The target is a CdiI immunity protein domain-containing protein from Mycobacteriaceae, possibly just one domain of it, and the binder is a 113-residue nanobody.

Target sequence: MTRADDFDNTSWKLRQFFGAYFHEDWSLDANDTEEVVEQYLAENRVSPEQAAKLAARIDQIIATHPESELKRVLFDTWGSYYAATAPETYATWLAEIAARFRQVT

Starting design: DVQLVESGGGLVQPGGSLRLSCAASESISDLYPSAWYRQGPGEQRELVAVIISESLIKYADSVKGRFTISRDNAKNMVYLLMSNLRPEDTAVYYCNRGSRNPWGQGTQVTVSS

Modelled complex:
């Protein structure tokens, strides 16, 4: 598997995470981001290796977009309906998710 | 429960500098973001700076080029170096070492002539 194929597979999985777990009505099923992330990790039996790749991809999203673009990018490209409100930013929200993924053992 | 203690605030003149410090009561994973927030009079708390990783640091536009966030993982410390301070930087400054940690008391920064 080439680096390009691995990147595309990780991107596909990350799209499924955002789209399925931060869908339009996500707040009816979960109280906060932490609960959503724990549910995803448990239901999909995410391995440490997979979680680390997802975290790195999230870092790329943060690194390549200013905060002012992140809401649109997360919705249009990643399928996320999450709405960050002050003091939370989309960058800090994403960073927390990536941090939790990196702690998968 | 991890307690966060901010220090280093004070009264400074415009153009002055301050270095804020954040101590945690126990070790916190460096995999989580380390951040500074501030809350001005009558305002909502806002992000000032965040270390997401050692190579990925974000700043609010209003402080970019003037403030520098850093951390010392061995000492479990986060810092904010503030330069060329302006009256609009007047606020209580809070550190955050992950969304699960409660807010500390903060440290007051007042920029006034």
């Amino acid at each position: 598997m080439t680096r390009a194929d691995d990147f595309d597979n990780t991107s596909w999985k990350l799209r499924q995470f955002f789209g399925a777990y931060f869908h339009e009505d996500w707040s009816l099923d979960a109280n906060d981001t932490e609960e959503v992330v724990e549910q995803y990790l448990a239901e999909n039996r995410v391995s440490p290796e997979q979680a680390a790749k997802l975290a790195a991809r999230i870092d790329q999203i943060i690194a390549t977009h200013p905060e002012s673009e992140l809401k649109r990018v997360l919705f249009d490209t990643w399928g996320s309906y999450y709405a960050a409100t002050a003091p939370e930013t989309y960058a800090t929200w994403l960073a927390e998710i990536a941090a939790r993924f990196r702690q998968v053992t | 429960d991890v307690q966060l203690v901010e220090s280093g605030g004070g009264l400074v003149q415009p153009g002055g500098s301050l270095r804020l410090s954040c101590a945690a009561s126990e070790s916190i994973s460096d995999l989580y973001p380390s951040a500074w927030y501030r809350q001005g009079p009558g305002e909502q708390r806002e992000l000032v700076a965040v270390i997401i990783s050692e190579s990925l640091i974000k700043y609010a536009d209003s402080v970019k080029g003037r403030f520098t966030i850093s951390r010392d993982n061995a000492k479990n410390m986060v810092y904010l170096l503030m330069s060329n301070l302006r009256p609009e930087d007047t606020a209580v400054y809070y550190c955050n070492r992950g969304s699960r940690n409660p807010w500390g008391q903060g440290t007051q920064v007042t920029v006034s002539s």

Residues are numbered sequentially along each chain, not by an antibody scheme. Every structure and binding outcome here is computed, and none has been measured.

The starting design meets the target with all three CDRs and part of its framework. In CDR1, S29 and Y32 hydrogen-bond to target Q103, while L31, Y32 and P33 lie against target A95, E96, A99 and R102. In CDR2, V50 rests on target T92, and I52, L56 and K58 gather around target I62. In CDR3, the backbone of S99 hydrogen-bonds to target E96, and R100 pairs with target E34. Framework residues Y37, R45 and L47 cover target P87, T89 and T92.

Each mutant is built on, and compared with, the best design so far, called the baseline.

## Mutant 1: L56N

L56, in the binder's CDR2, lies against D59, I62 and A63 on a target helix. The sequence containing L56N is predicted to bind the target far more loosely, and the starting design remains the baseline. The mutant has no reliable placement on the target. A polar amide is probably a poor substitute for leucine against the nonpolar I62 and A63.

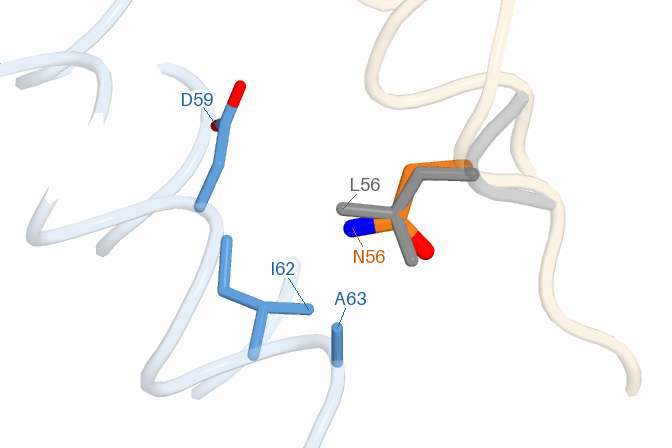
L56N laid onto the earlier design's pose beside target D59, I62 and A63, with the old side chain gray, the new one orange and target residues blue. Throughout, dashed lines are the polar contacts of just the one model drawn; the discussion ignores those that don't recur across predictions.

## Mutant 2: I52F

The binder's I52, also in CDR2, spans target I62 and A95. The I52F variant shows greatly reduced predicted binding and is set aside. Phenylalanine keeps both contacts and adds target A91, but binder L56 loses touch with target D59. The ring may be too bulky for this space, disturbing its neighbour even though it is suitably hydrophobic.

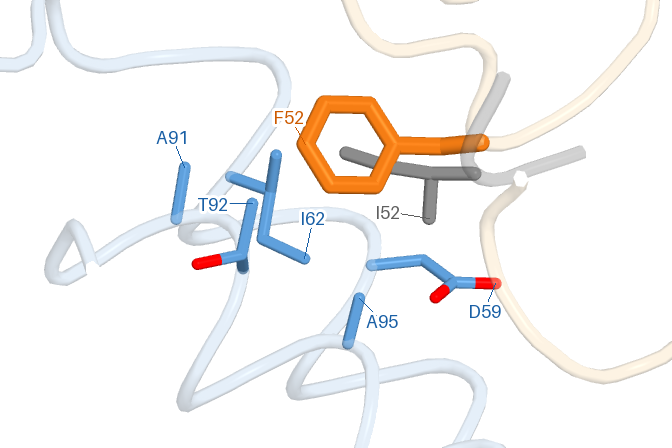
I52F with target D59, I62, A91, T92 and A95.

## Mutant 3: S99G

S99, in the binder's CDR3, hydrogen-bonds through its backbone to target E96. According to the prediction, the S99G variant binds worse than the baseline, which stands.

Glycine only grazes target P87 and E88. Binder P33 and G98 gain contacts with target T92, and I52 with target A91, while L31 and Y32 lose contacts with target A99, R102 and Q103. Although the original bond uses the backbone, serine may help hold the loop in the shape that forms it, and flexible glycine may let the binder shift.

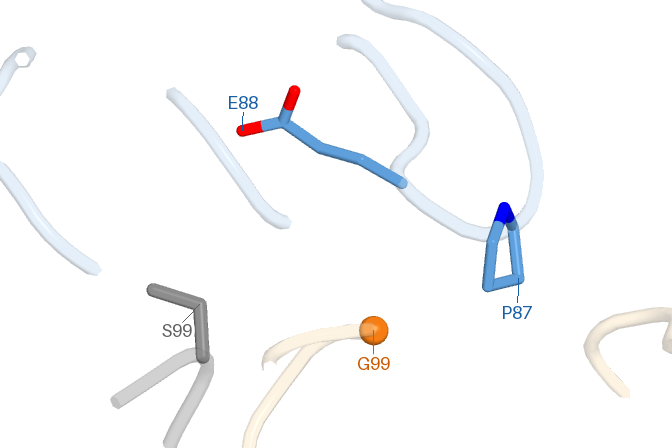
S99G near target P87 and E88, with the old binder laid onto the new pose.

## Mutant 4: S53T

The binder's S53, in CDR2, has no consistent contact with the target. S53T leaves the nanobody a stronger binder in the prediction, and this mutant becomes the baseline. Threonine just brushes target D59 and R102. Such light contact explains little, though the added methyl group may fill a small gap or steady the loop next to I52.

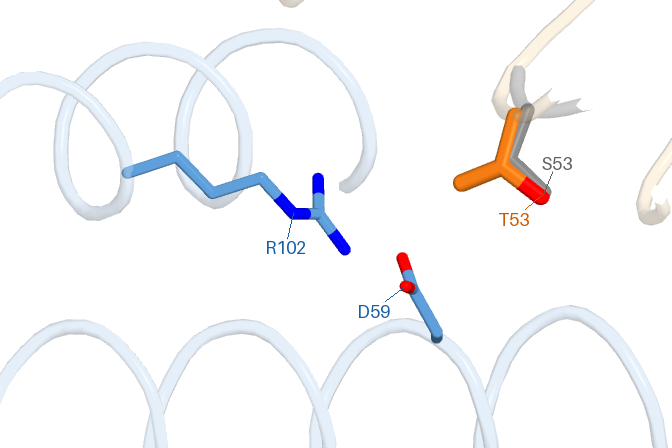
S53T with target D59 and R102.

## Mutant 5: G98R

G98, in the binder's CDR3, makes only marginal contact with target E96. According to the structural model, G98R decreases binding, so glycine stays. Arginine comes near target E34 and E96 but forms a salt bridge with neither. Its charge suits this acidic area in principle, but its large head group may not find a position that repays the bulk.

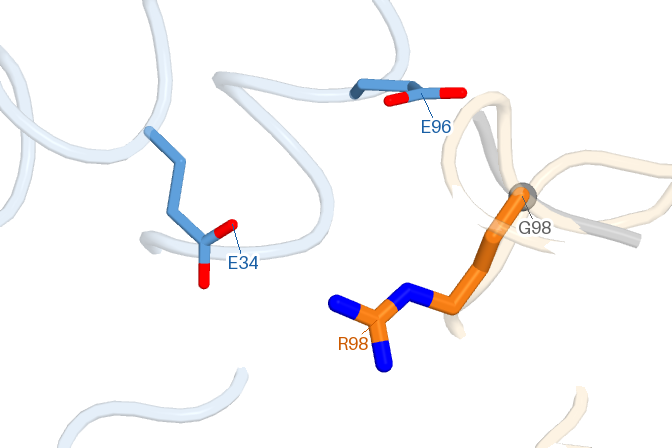
G98R with target E34 and E96.

## Mutant 6: R100H

R100, in the binder's CDR3, forms a salt bridge with target E34. The sequence containing R100H is predicted to bind about as tightly as before, and the baseline keeps arginine. Histidine makes no lasting contact with the target. The salt bridge therefore seems to contribute little, as is common for ion pairs that compete with water.

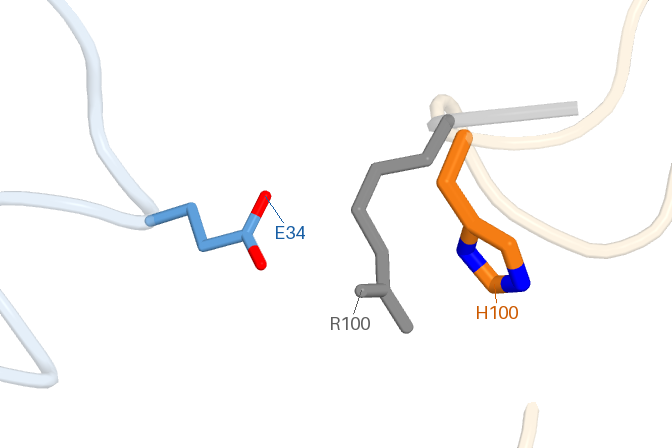
R100H with target E34.

## Mutant 7: I52G

This mutation removes the binder's I52 side chain from between target I62 and A95. The I52G variant shows sharply reduced computed binding and is dropped. It has no dependable position on the target, plausibly because glycine leaves a hole in a hydrophobic contact. Together with I52F, this suggests a site that needs filling with a side chain of about isoleucine's size.

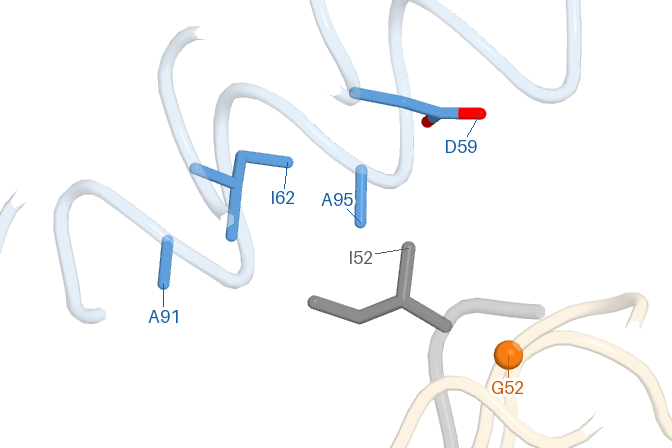
I52G laid onto the earlier design's pose, with target D59, I62, A91 and A95.

## Mutant 8: L56V

Valine replaces the binder's L56, which covers target D59, I62 and A63. According to the prediction, the L56V variant binds far worse than the baseline, so leucine stays. How the mutant docks is uncertain. Valine is hydrophobic but shorter and branched closer to the backbone, so reach and shape appear to matter here as well as nonpolar character.

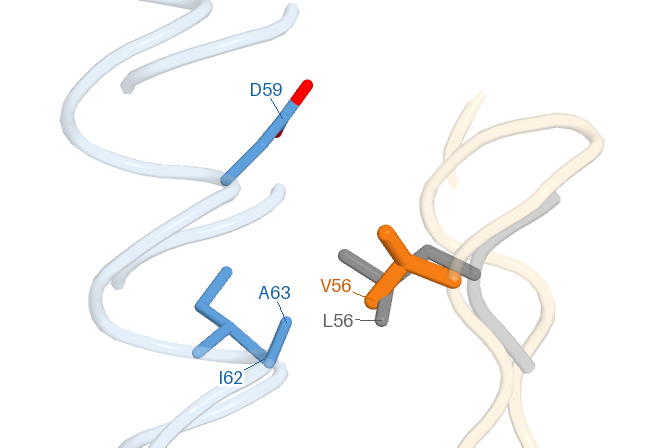
L56V with target D59, I62 and A63.

## Mutant 9: L56K

Lysine now takes the place of binder L56 over target D59, I62 and A63. L56K leaves the nanobody a much weaker binder in the model and is not kept. Again the prediction settles on no clear arrangement. Lysine has length and could in principle pair with D59, but its flexible, charged chain probably cannot reproduce leucine's compact nonpolar fit.

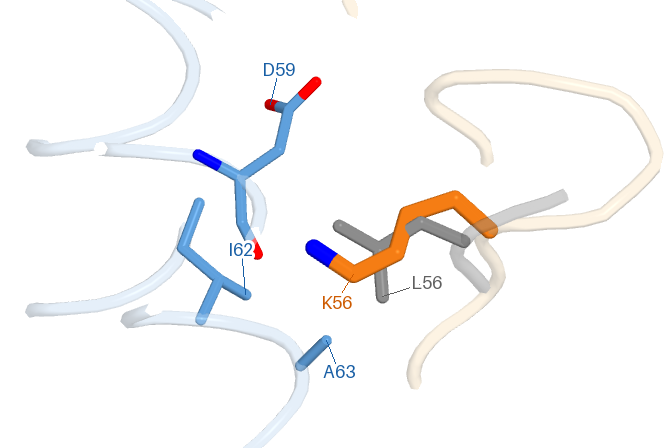
L56K laid onto the earlier design's pose, with target D59, I62 and A63.

## Mutant 10: T53N

The binder's T53 lightly touches target D59 and R102. According to the structural model, T53N decreases binding, and threonine is retained. Asparagine does make a hydrogen bond to D59. That bond may do little more than replace bonds to water, while threonine's compact, branched shape is lost.

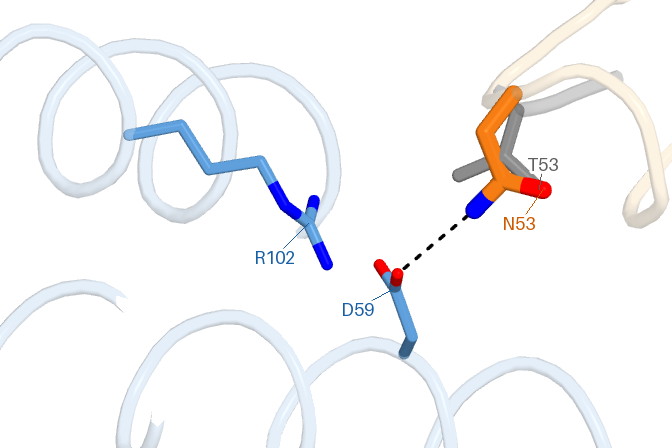
T53N with target D59 and R102.

## Mutant 11: K58S

K58, in the binder's CDR2, leans on target I62 and hydrogen-bonds to the backbone of target I62 and H65. The sequence containing K58S is predicted to bind far more loosely, leaving the baseline as it is. No trustworthy complex emerges. Serine is probably too short for either of lysine's jobs: covering I62 with its carbon chain and reaching the backbone where the helix gives way to a loop.

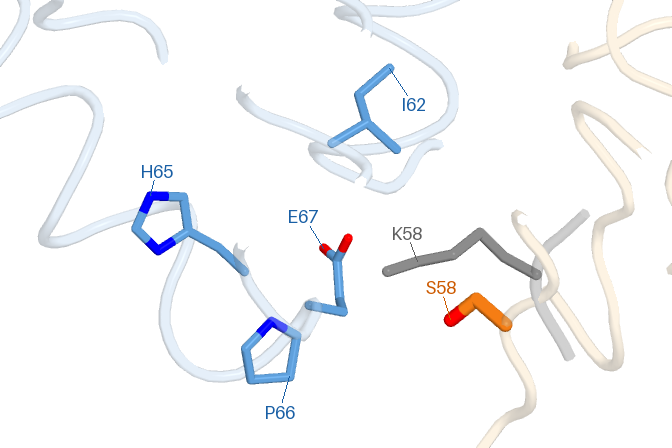
K58S with target I62, H65, P66 and E67.

## Mutant 12: T53R

Arginine replaces binder T53, which skims target D59 and R102. The T53R variant shows reduced predicted binding and is not carried forward. Arginine lies against both residues and forms a salt bridge with D59, but it also brings its positive charge close to R102. Repulsion and extra bulk may outweigh the new pairing. As with asparagine, bonding to D59 is not enough.

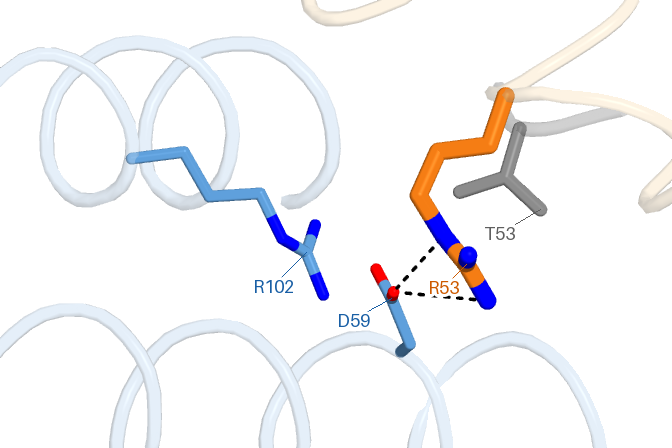
T53R with target D59 and R102.

## Mutant 13: G98L

Leucine replaces the binder's G98, which hardly reaches target E96. According to the prediction, the G98L variant binds better than the baseline, and it takes over that role with T53 retained.

Leucine settles against target T92, A95 and E96. Binder P33 gains target A99, while L31 loses target R102 and V50 loses target T92. The likely benefit is that leucine covers helix surface that glycine leaves open and that arginine does not engage closely.

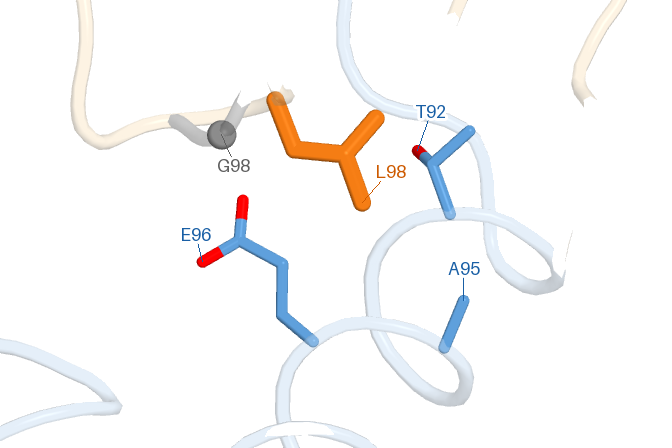
G98L with target T92, A95 and E96.

## Mutant 14: R100K

In this baseline, the binder's R100 no longer holds a stable contact with the target. R100K leaves the nanobody an about equally good binder in the prediction, and arginine stays. Lysine restores a salt bridge to target E34. With R100H, this suggests that neither losing nor gaining the pairing from this position matters much.

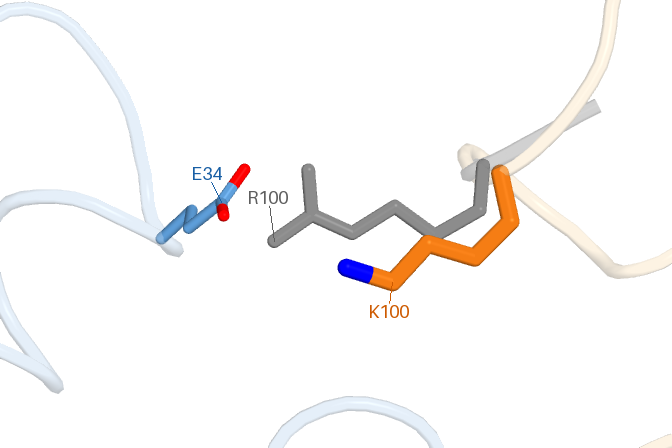
R100K with target E34.

## Mutant 15: S34T, L98K and N101G

Three binder residues change together. S34 in CDR1 and N101 in CDR3 have no regular contact with the target, while L98 lies on target T92, A95 and E96. According to the structural model, the combination increases binding, and all three mutations enter the baseline.

K98 trades leucine's contacts for a salt bridge with target E34, and binder T34 and G101 still make no consistent contact. Binder Q44 gains target A86, V50 regains target T92 and S99 meets target E88, while Y32 and P33 lose their close contact with target A99. The salt bridge may help, as may a change in loop shape, but no single mutation can be credited.

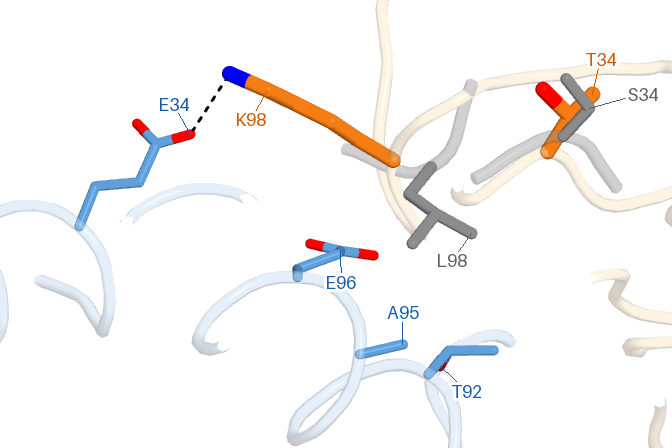
L98K and S34T with target E34, T92, A95 and E96.

## Mutant 16: Y32W, P33Y and L56N

In the binder's CDR1, Y32 grazes target A99 and P33 rests on target A95 and E96. In CDR2, L56 covers target D59, I62 and A63. The sequence containing all three mutations is predicted to bind far more loosely, and the baseline is unchanged.

W32 only brushes target R102, and Y33 keeps proline's partners. N56 touches target I62 and A63 and hydrogen-bonds to the backbone of D59. Binder Q44 loses target A86, I52 loses target A95, and S99 loses a hydrogen bond to target E96. L56N is a likely contributor, given its large predicted cost alone in the starting design. The effects of the two CDR1 mutations cannot be separated out.

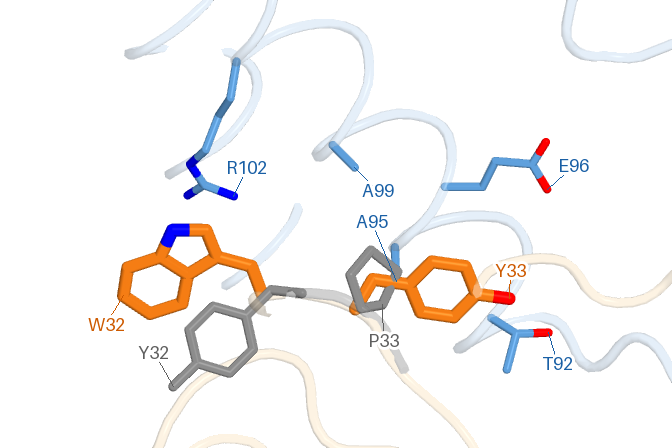
P33Y and Y32W with target T92, A95, E96, A99 and R102.

## The resulting design

The best design is mutant 15, which differs from the start by S34T, S53T, G98K and N101G. It is predicted to bind far better than the starting design, with a confidently modelled interface.

Final sequence: DVQLVESGGGLVQPGGSLRLSCAASESISDLYPTAWYRQGPGEQRELVAVIITESLIKYADSVKGRFTISRDNAKNMVYLLMSNLRPEDTAVYYCNRKSRGPWGQGTQVTVSS

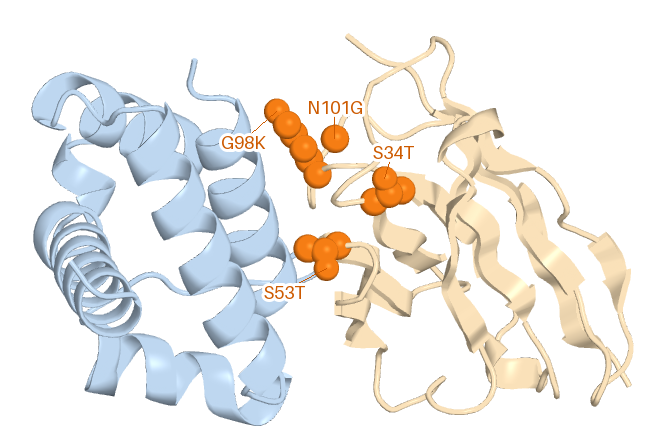
The whole final complex, with the target pale blue, the binder pale orange and the side chains that differ from the start as orange spheres.

## What this target wants

Above all, the predictions favor a close fit around target I62 and the neighbouring A63 and A95. The binder's CDR2 supplies it with isoleucine at 52, leucine at 56 and lysine at 58, whose length lets it reach the target backbone. Every replacement tried at these positions carries a large predicted cost. Next to them, position 53 does best with a compact threonine.

In CDR3, the predictions favor serine over glycine at 99, where it bonds to target E96. Position 98 benefits from leucine against the target helix, or takes lysine paired with target E34, though lysine is tested only alongside T34 and G101. Position 100 tolerates arginine, lysine or histidine.

Binder P33 on target A95 and E96, and Y37, Q44, R45, L47, V50 and W103 along target A86 to T92, complete the modelled interface, but none is tested alone.

The predictions argue against phenylalanine or glycine at 52, shorter or polar residues at 56, serine at 58, arginine at 98, and asparagine or arginine at 53. Here, an added hydrogen bond or salt bridge is no assurance of better predicted binding.